The target was the ATP-dependent dethiobiotin synthetase BioD from Enterobacterales.

Target sequence: MKNCWFITGTDTDAGKTVATCGLLQAAAQRGWRAAGYKPVASGAEMTAEGLRNRDGLLLQRYSLSGLHYAEINPLTFAEATSPHIVSQAENRPVTAQAMSAGLQHLKTKADWIAVEGAGGWFTPLGEGFLYPEWVIREQLPVILVVGMKLGCINHALLTAEAIQASGQVLAAG

Starting antibody Fv, with each chain numbered sequentially: VH: QVQLVQSGAEVKKPGSSVKVSCKASGYSISADYMHWVRQAPGQGLEWIGYIDLEHGKLEYNQNFKDKATITADESTNTAYMELSSLRSEDTAFYFCARQELALQYWGQGTTVTVSS VL: DIQLTQSPSSLSASVGDRVTMSCKSSQSLSYEDSDVQYLAWYQQKPGKAPKLLIYWNSVLESGVPSRFSGSGSGTDFTLTISSLQPEDIATYYCHQYLDGHTFGGGTKLEIK

All structures here were generated by modelling, and the effects on binding were predicted from those interfaces rather than measured.

In trial 1, heavy-chain D52T was predicted to weaken binding relative to the starting design. The aspartate, in CDR-H2, had hydrogen-bonded to H68 in a target loop, and with threonine there the antibody could not be placed on the target with confidence. A carboxylate is a good partner for a histidine ring NH, and the neutral, branched threonine probably could not reproduce that geometry. The mutation was dropped.

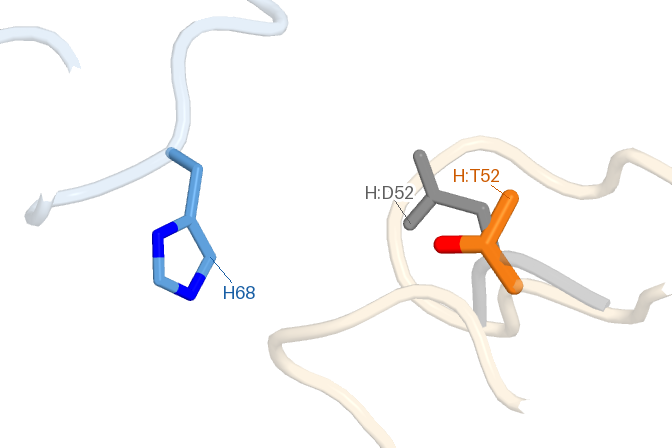
Heavy-chain D52T beside target H68, with the old side chain in gray, the new one in orange and the target in blue. These views use one predicted model apiece and draw its polar contacts as dashes; a bond that most other predictions lack is treated as absent in the text.

Trial 2 combined heavy-chain Y27K, Y33N, H55L and E100D: a probable impairment of predicted binding. Heavy-chain Y27 had lain against target E49 and shared a backbone hydrogen bond with A48. Heavy-chain Y33 and H55 had both rested on target H68, with H55 also covering G66 and L67, while heavy-chain E100 only grazed target A70. Removing two rings from around H68 was a plausible cause, but the variant had no reliable binding mode and no single mutation could be blamed. None was kept.

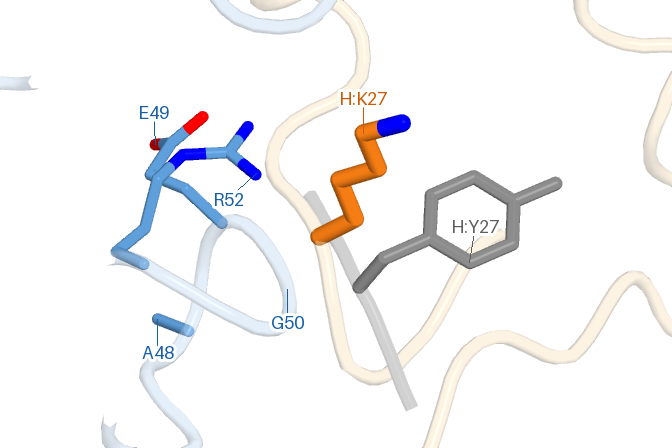
Heavy-chain Y27K near target A48, E49, G50 and R52.

Trial 3 introduced heavy-chain D32P, H55Q and E100G with light-chain Y38N, and the computed effect was severely detrimental. Heavy-chain D32 had hydrogen-bonded to target H68, next to the packing from heavy-chain H55, and light-chain Y38 had both leaned on and hydrogen-bonded to target H105. The set thus disturbed the partners of two separate target histidines, while proline and glycine may also have changed the shape or flexibility of the antibody loops. The modelled complex was too uncertain to separate these possibilities, and the set was discarded.

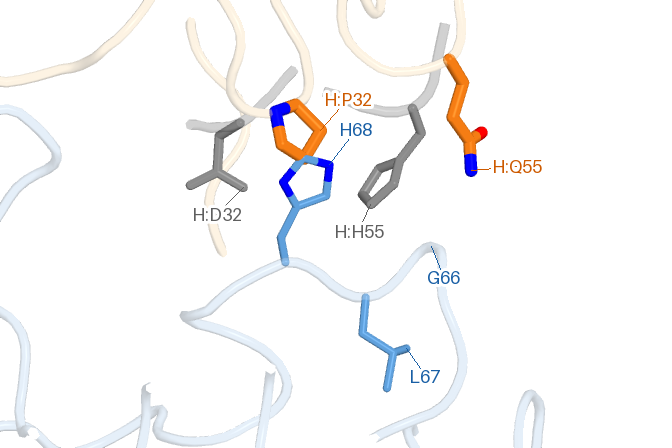
Heavy-chain H55Q and D32P, laid onto the earlier design's pose, with target G66, L67 and H68.

Once heavy-chain D52G was in the sequence, in trial 4, predicted affinity was lower. Glycine had no side chain to offer target H68, and again no dependable complex emerged. With both threonine and glycine falling short, the likeliest reading was that the aspartate's hydrogen bond mattered, and D52 stayed.

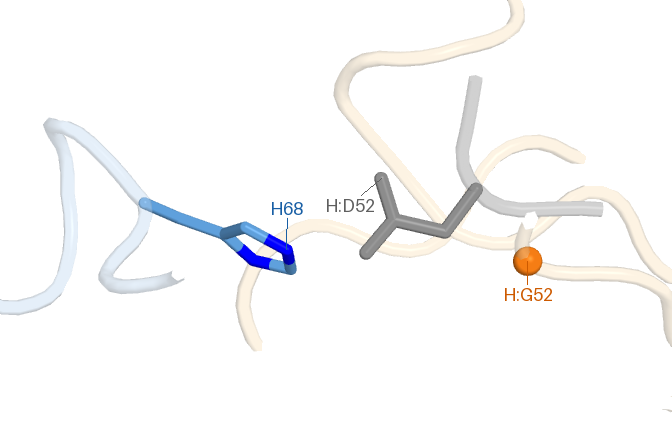
Heavy-chain D52G next to target H68.

In trial 5, light-chain Y38F was predicted to weaken binding sharply. This CDR-L1 mutation kept the ring that had rested on target H105, a helix residue, and removed only the hydroxyl that had hydrogen-bonded to it. Even so, the antibody's placement became uncertain. That suggested the hydroxyl was an important anchor, and the starting sequence remained the best design so far.

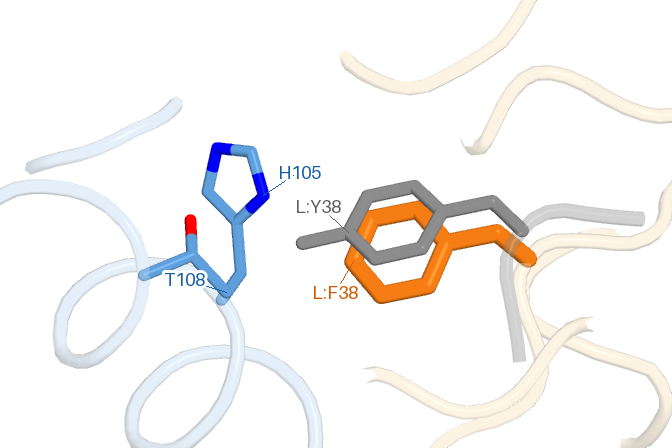
Light-chain Y38F with target H105 and T108.

Trial 6 was heavy-chain H55Y: a large predicted improvement. The CDR-H2 histidine had covered target G66, L67 and H68. Tyrosine kept those contacts, extended to S65 and hydrogen-bonded to the backbone of L67. Next door, heavy-chain E54 gained a hydrogen bond to target Q60 and settled against H68, while heavy-chain A31 lost its backbone hydrogen bond to H68. Loops often leave backbone groups available, so a longer aromatic side chain with a polar tip probably suited this stretch well. This became the best design so far.

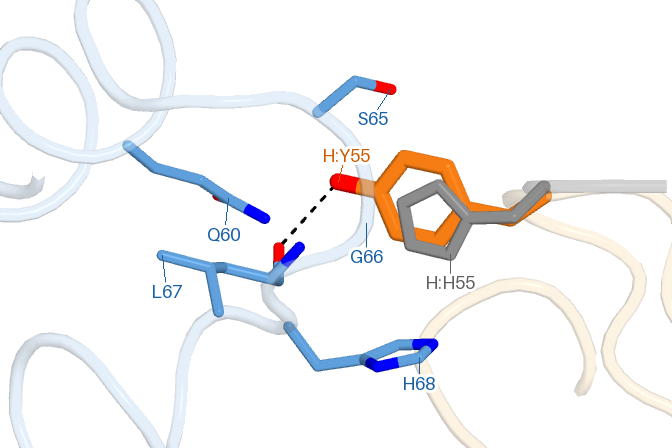
Heavy-chain H55Y with target Q60, S65, G66, L67 and H68.

The computed effect of heavy-chain A31N, in trial 7, was about neutral. The CDR-H1 alanine had simply touched target E49, whereas asparagine added hydrogen bonds to both its side chain and its backbone. The extra bonds brought no clear gain, perhaps because exposed polar groups must give up water to pair with each other. Alanine was retained.

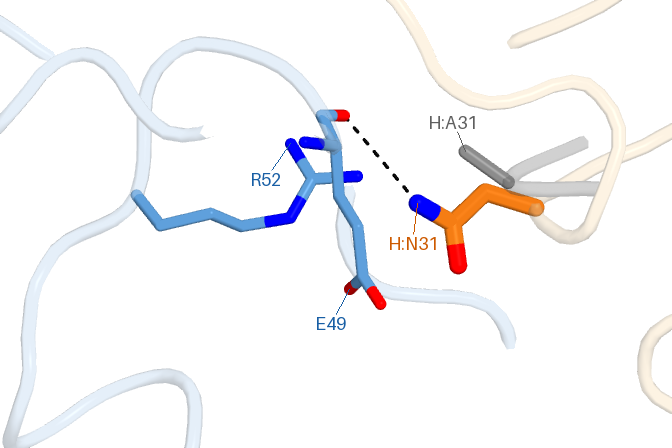
Heavy-chain A31N near target E49 and R52.

With heavy-chain Y27T added in trial 8, expected affinity was higher. In the best design so far, this CDR-H1 tyrosine had only skimmed target A48, E49 and G50. Threonine made a hydrogen bond to the backbone of E49. A short side chain with its hydroxyl near the main chain seemed to fit this loop better than a large, loosely engaged ring. Y27T was carried forward alongside H55Y.

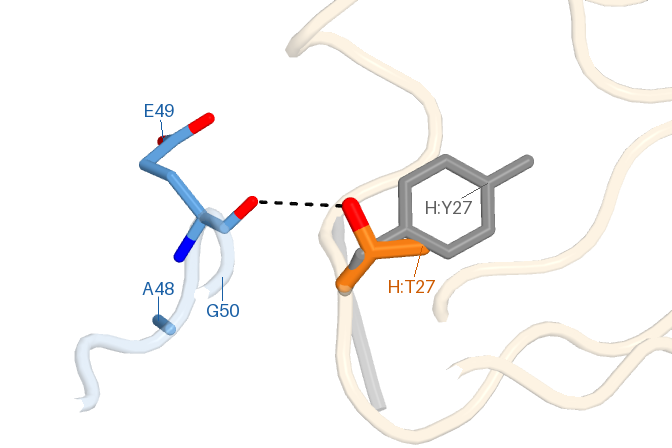
Heavy-chain Y27T beside target A48, E49 and G50.

In trial 9, heavy-chain S28M left predicted binding much as it was. The main-chain hydrogen bond to target A48 survived, as it needed no particular side chain, and methionine added packing on A48 to the existing contact with E49. Elsewhere, heavy-chain E54 lost its hydrogen bond to target Q60. The gain and loss may have cancelled, and the mutation was not adopted from this trial.

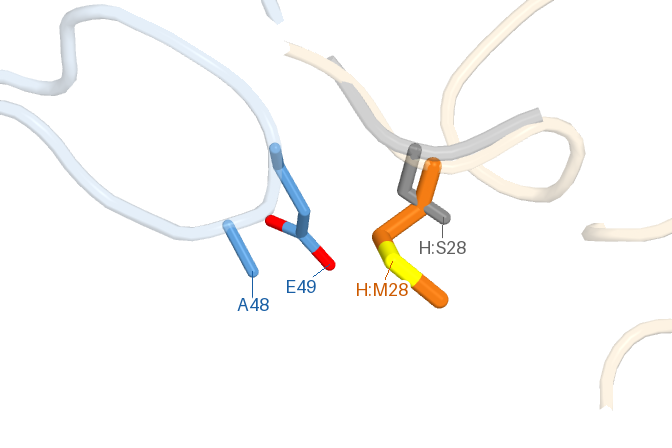
Heavy-chain S28M with target A48 and E49.

Trial 10 was heavy-chain Y55L: a large predicted impairment. Leucine still reached target G66 and H68, but lost both the packing on L67 and the hydrogen bond to its backbone. The bond from heavy-chain E54 to target Q60 also disappeared, as did the contact between heavy-chain L101 and target E71. Hydrophobic bulk alone apparently could not replace a flat ring carrying a hydroxyl, so tyrosine stayed.

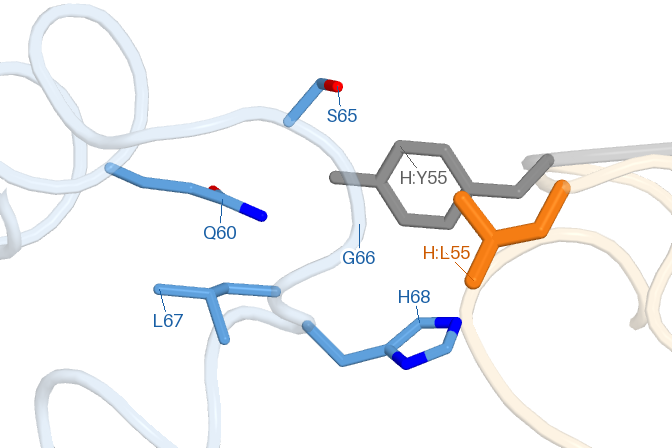
Heavy-chain Y55L with target Q60 and S65 through H68.

The modelled effect of light-chain Q37H, in trial 11, was essentially neutral. Neither residue made a lasting contact with the target from this CDR-L1 position, despite being adjacent to light-chain Y38. Light-chain S58 picked up a backbone hydrogen bond to target Q97, without evident benefit. The mutation was left out.

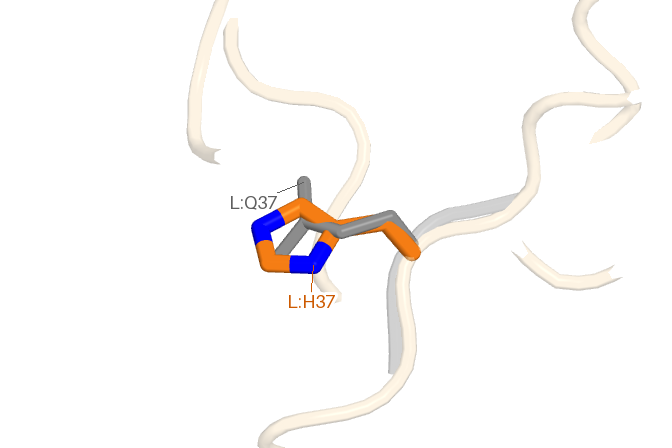
Light-chain Q37H, with no target residue close enough to be drawn.

Once light-chain Y31G was in place, in trial 12, predicted affinity was roughly unchanged. The CDR-L1 tyrosine had rested on target T108, which glycine hardly reached. Meanwhile, light-chain S34 and the backbone of light-chain D35 gained hydrogen bonds to target Q104. Either the ring contributed little or its neighbours made up for its loss. Tyrosine was retained.

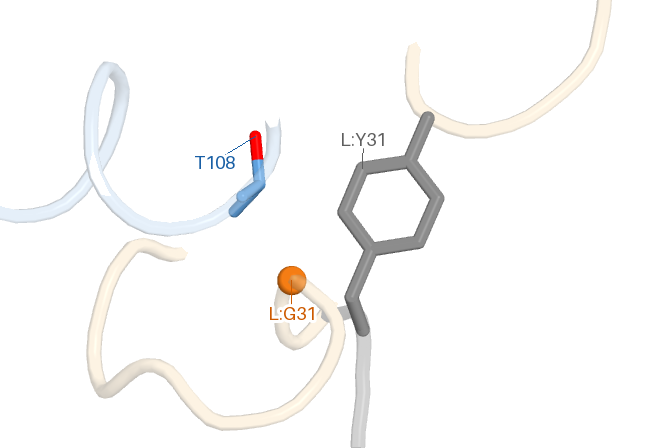
Light-chain Y31G near target T108.

In trial 13, heavy-chain T27Y, E54G and Y55F together with light-chain S58A were predicted to weaken binding. Each removed a hydrogen bond to the target: heavy-chain T27's to the E49 backbone, E54's to Q60, Y55's to the L67 backbone, and light-chain S58's to Q97. Glycine also gave up the contact with target H68. Phenylalanine still covered target G66, L67 and H68, and heavy-chain A31 regained its backbone bond to H68. The result suggested that the lost polar contacts mattered collectively, though their individual shares were unknown. The set was rejected.

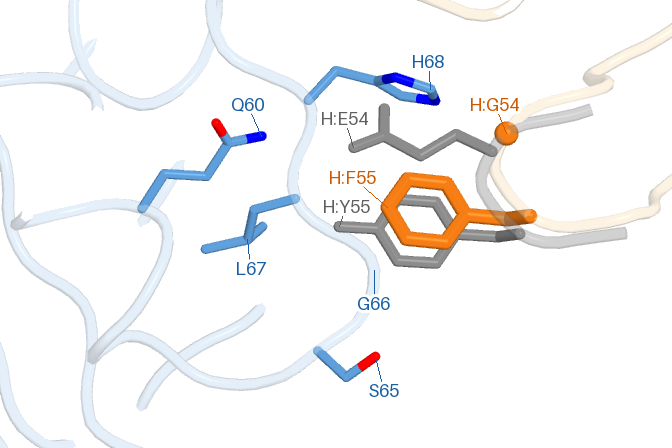
Heavy-chain Y55F and E54G with target Q60 and S65 through H68.

Trial 14 was light-chain S58T: probably a wash for predicted binding. Threonine made a hydrogen bond from CDR-L2 to target Q97, just as serine had, and its extra methyl group found no new contact. The best design so far was unchanged.

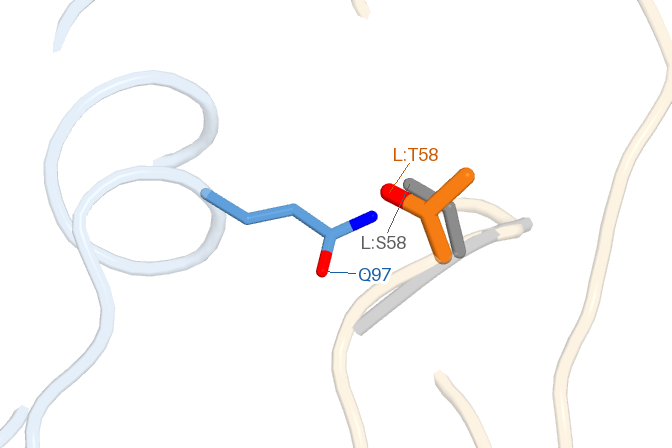
Light-chain S58T beside target Q97.

Trial 15 paired heavy-chain S28D and Y55K with light-chain Y31M and S62L, and the computed effect was strongly detrimental. No trustworthy complex was obtained, so only the old contacts offered clues. Lysine removed the ring and hydroxyl that had engaged target G66 through H68, and aspartate put a negative charge where serine had touched target E49. Light-chain Y31, on target T108, had already seemed dispensable, and light-chain S62 had only brushed target R92. The heavy-chain mutations were therefore the likelier culprits, although neither was isolated. All four were dropped.

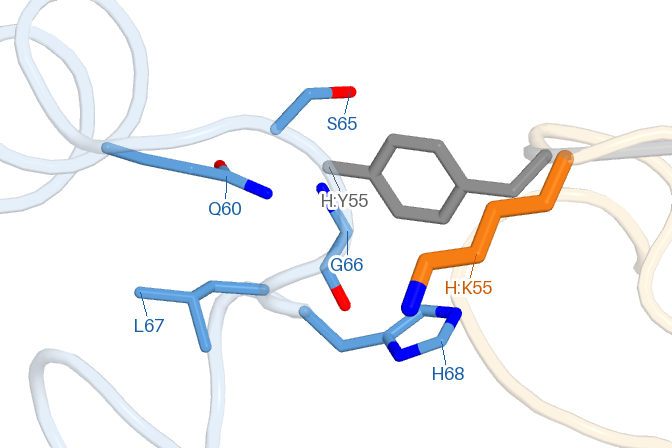
Heavy-chain Y55K, laid onto the earlier design's pose, with target Q60 and S65 through H68.

With heavy-chain T27Y, E54Y and L101A plus light-chain Y31Q, in trial 16, expected affinity was much lower. Heavy-chain position 27 again lost its bond to the target E49 backbone, and shortening the CDR-H3 leucine removed its packing on target A70 and E71. The other two mutations preserved their contacts, tyrosine with target Q60 and H68, and glutamine with target T108. Heavy-chain Y55 even gained a hydrogen bond to the target G66 backbone, and light-chain S58 a backbone bond to target Q97. The losses at heavy-chain 27 and 101 offered the simplest explanation, but the trial could not assign the blame. Nothing was carried forward.

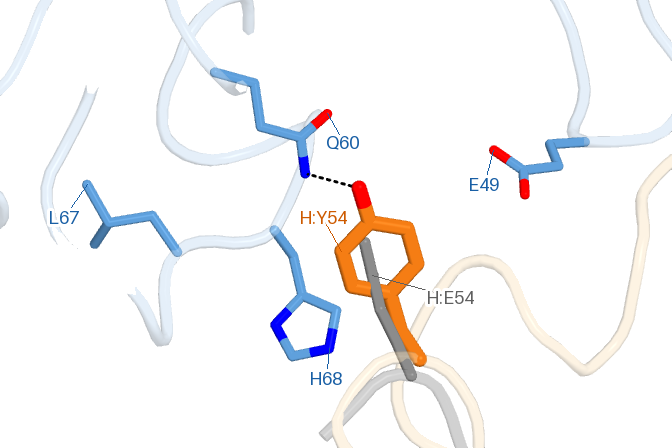
Heavy-chain E54Y with target E49, Q60, L67 and H68.

In trial 17, heavy-chain S28M and A31V together with light-chain W56F and S58V were predicted to strengthen binding. In CDR-H1, methionine again added packing on target A48, this time with no loss of the bond between heavy-chain E54 and target Q60, and valine kept alanine's contact with target E49. In CDR-L2, phenylalanine stayed on target A101 and H105 but no longer reached G102, while valine gave up the hydrogen bond to target Q97. These contacts did not readily explain the gain. S28M alone had been neutral, so the credit went to the combination, and all four were kept.

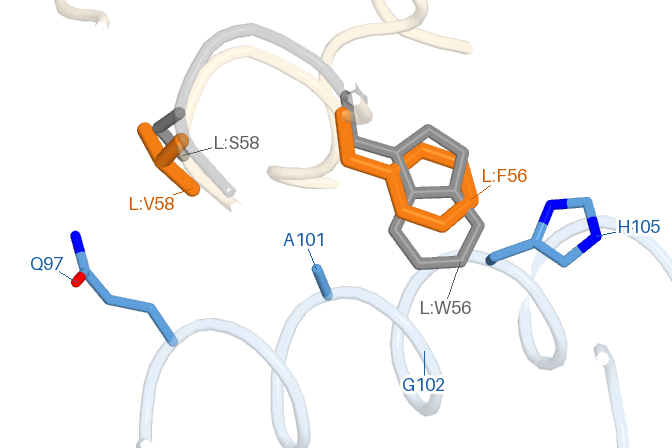
Light-chain W56F and S58V with target Q97, A101, G102 and H105.

That variant was the best overall, with a confidently modelled interface and far better predicted binding than the start. It carried heavy-chain Y27T, S28M, A31V and H55Y, and light-chain W56F and S58V.

Final sequence: VH: QVQLVQSGAEVKKPGSSVKVSCKASGTMISVDYMHWVRQAPGQGLEWIGYIDLEYGKLEYNQNFKDKATITADESTNTAYMELSSLRSEDTAFYFCARQELALQYWGQGTTVTVSS VL: DIQLTQSPSSLSASVGDRVTMSCKSSQSLSYEDSDVQYLAWYQQKPGKAPKLLIYFNVVLESGVPSRFSGSGSGTDFTLTISSLQPEDIATYYCHQYLDGHTFGGGTKLEIK

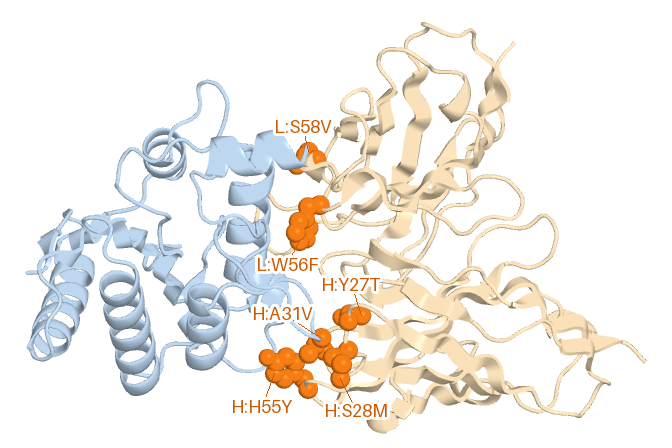
The whole final complex, with the target in pale blue, the antibody in pale orange and the side chains that differ from the start as orange spheres.

Overall, the predictions favored a binder that combined packing with well-placed hydrogen bonds around two target histidines. At the H68 loop, that meant aspartate at heavy-chain 52 and, above all, tyrosine at heavy-chain 55, supported by heavy-chain Y33 on H68 and heavy-chain E54 bonding to target Q60. At the H105 helix, it meant tyrosine at light-chain 38, hydroxyl included, with an aromatic ring at light-chain 56 alongside. Threonine was favored at heavy-chain 27 for the target E49 backbone, and leucine at heavy-chain 101 looked worth keeping against target A70 and E71, though it was never tested alone.

Heavy-chain 28 and 31 and light-chain 31, 37 and 58 tolerated the single mutations tried, and the best design had hydrophobic side chains at heavy-chain 28 and 31 and light-chain 58. The predictions argued against removing the carboxylate at heavy-chain 52, the hydroxyl at light-chain 38 or the ring at heavy-chain 55, and against assuming that every added hydrogen bond would help.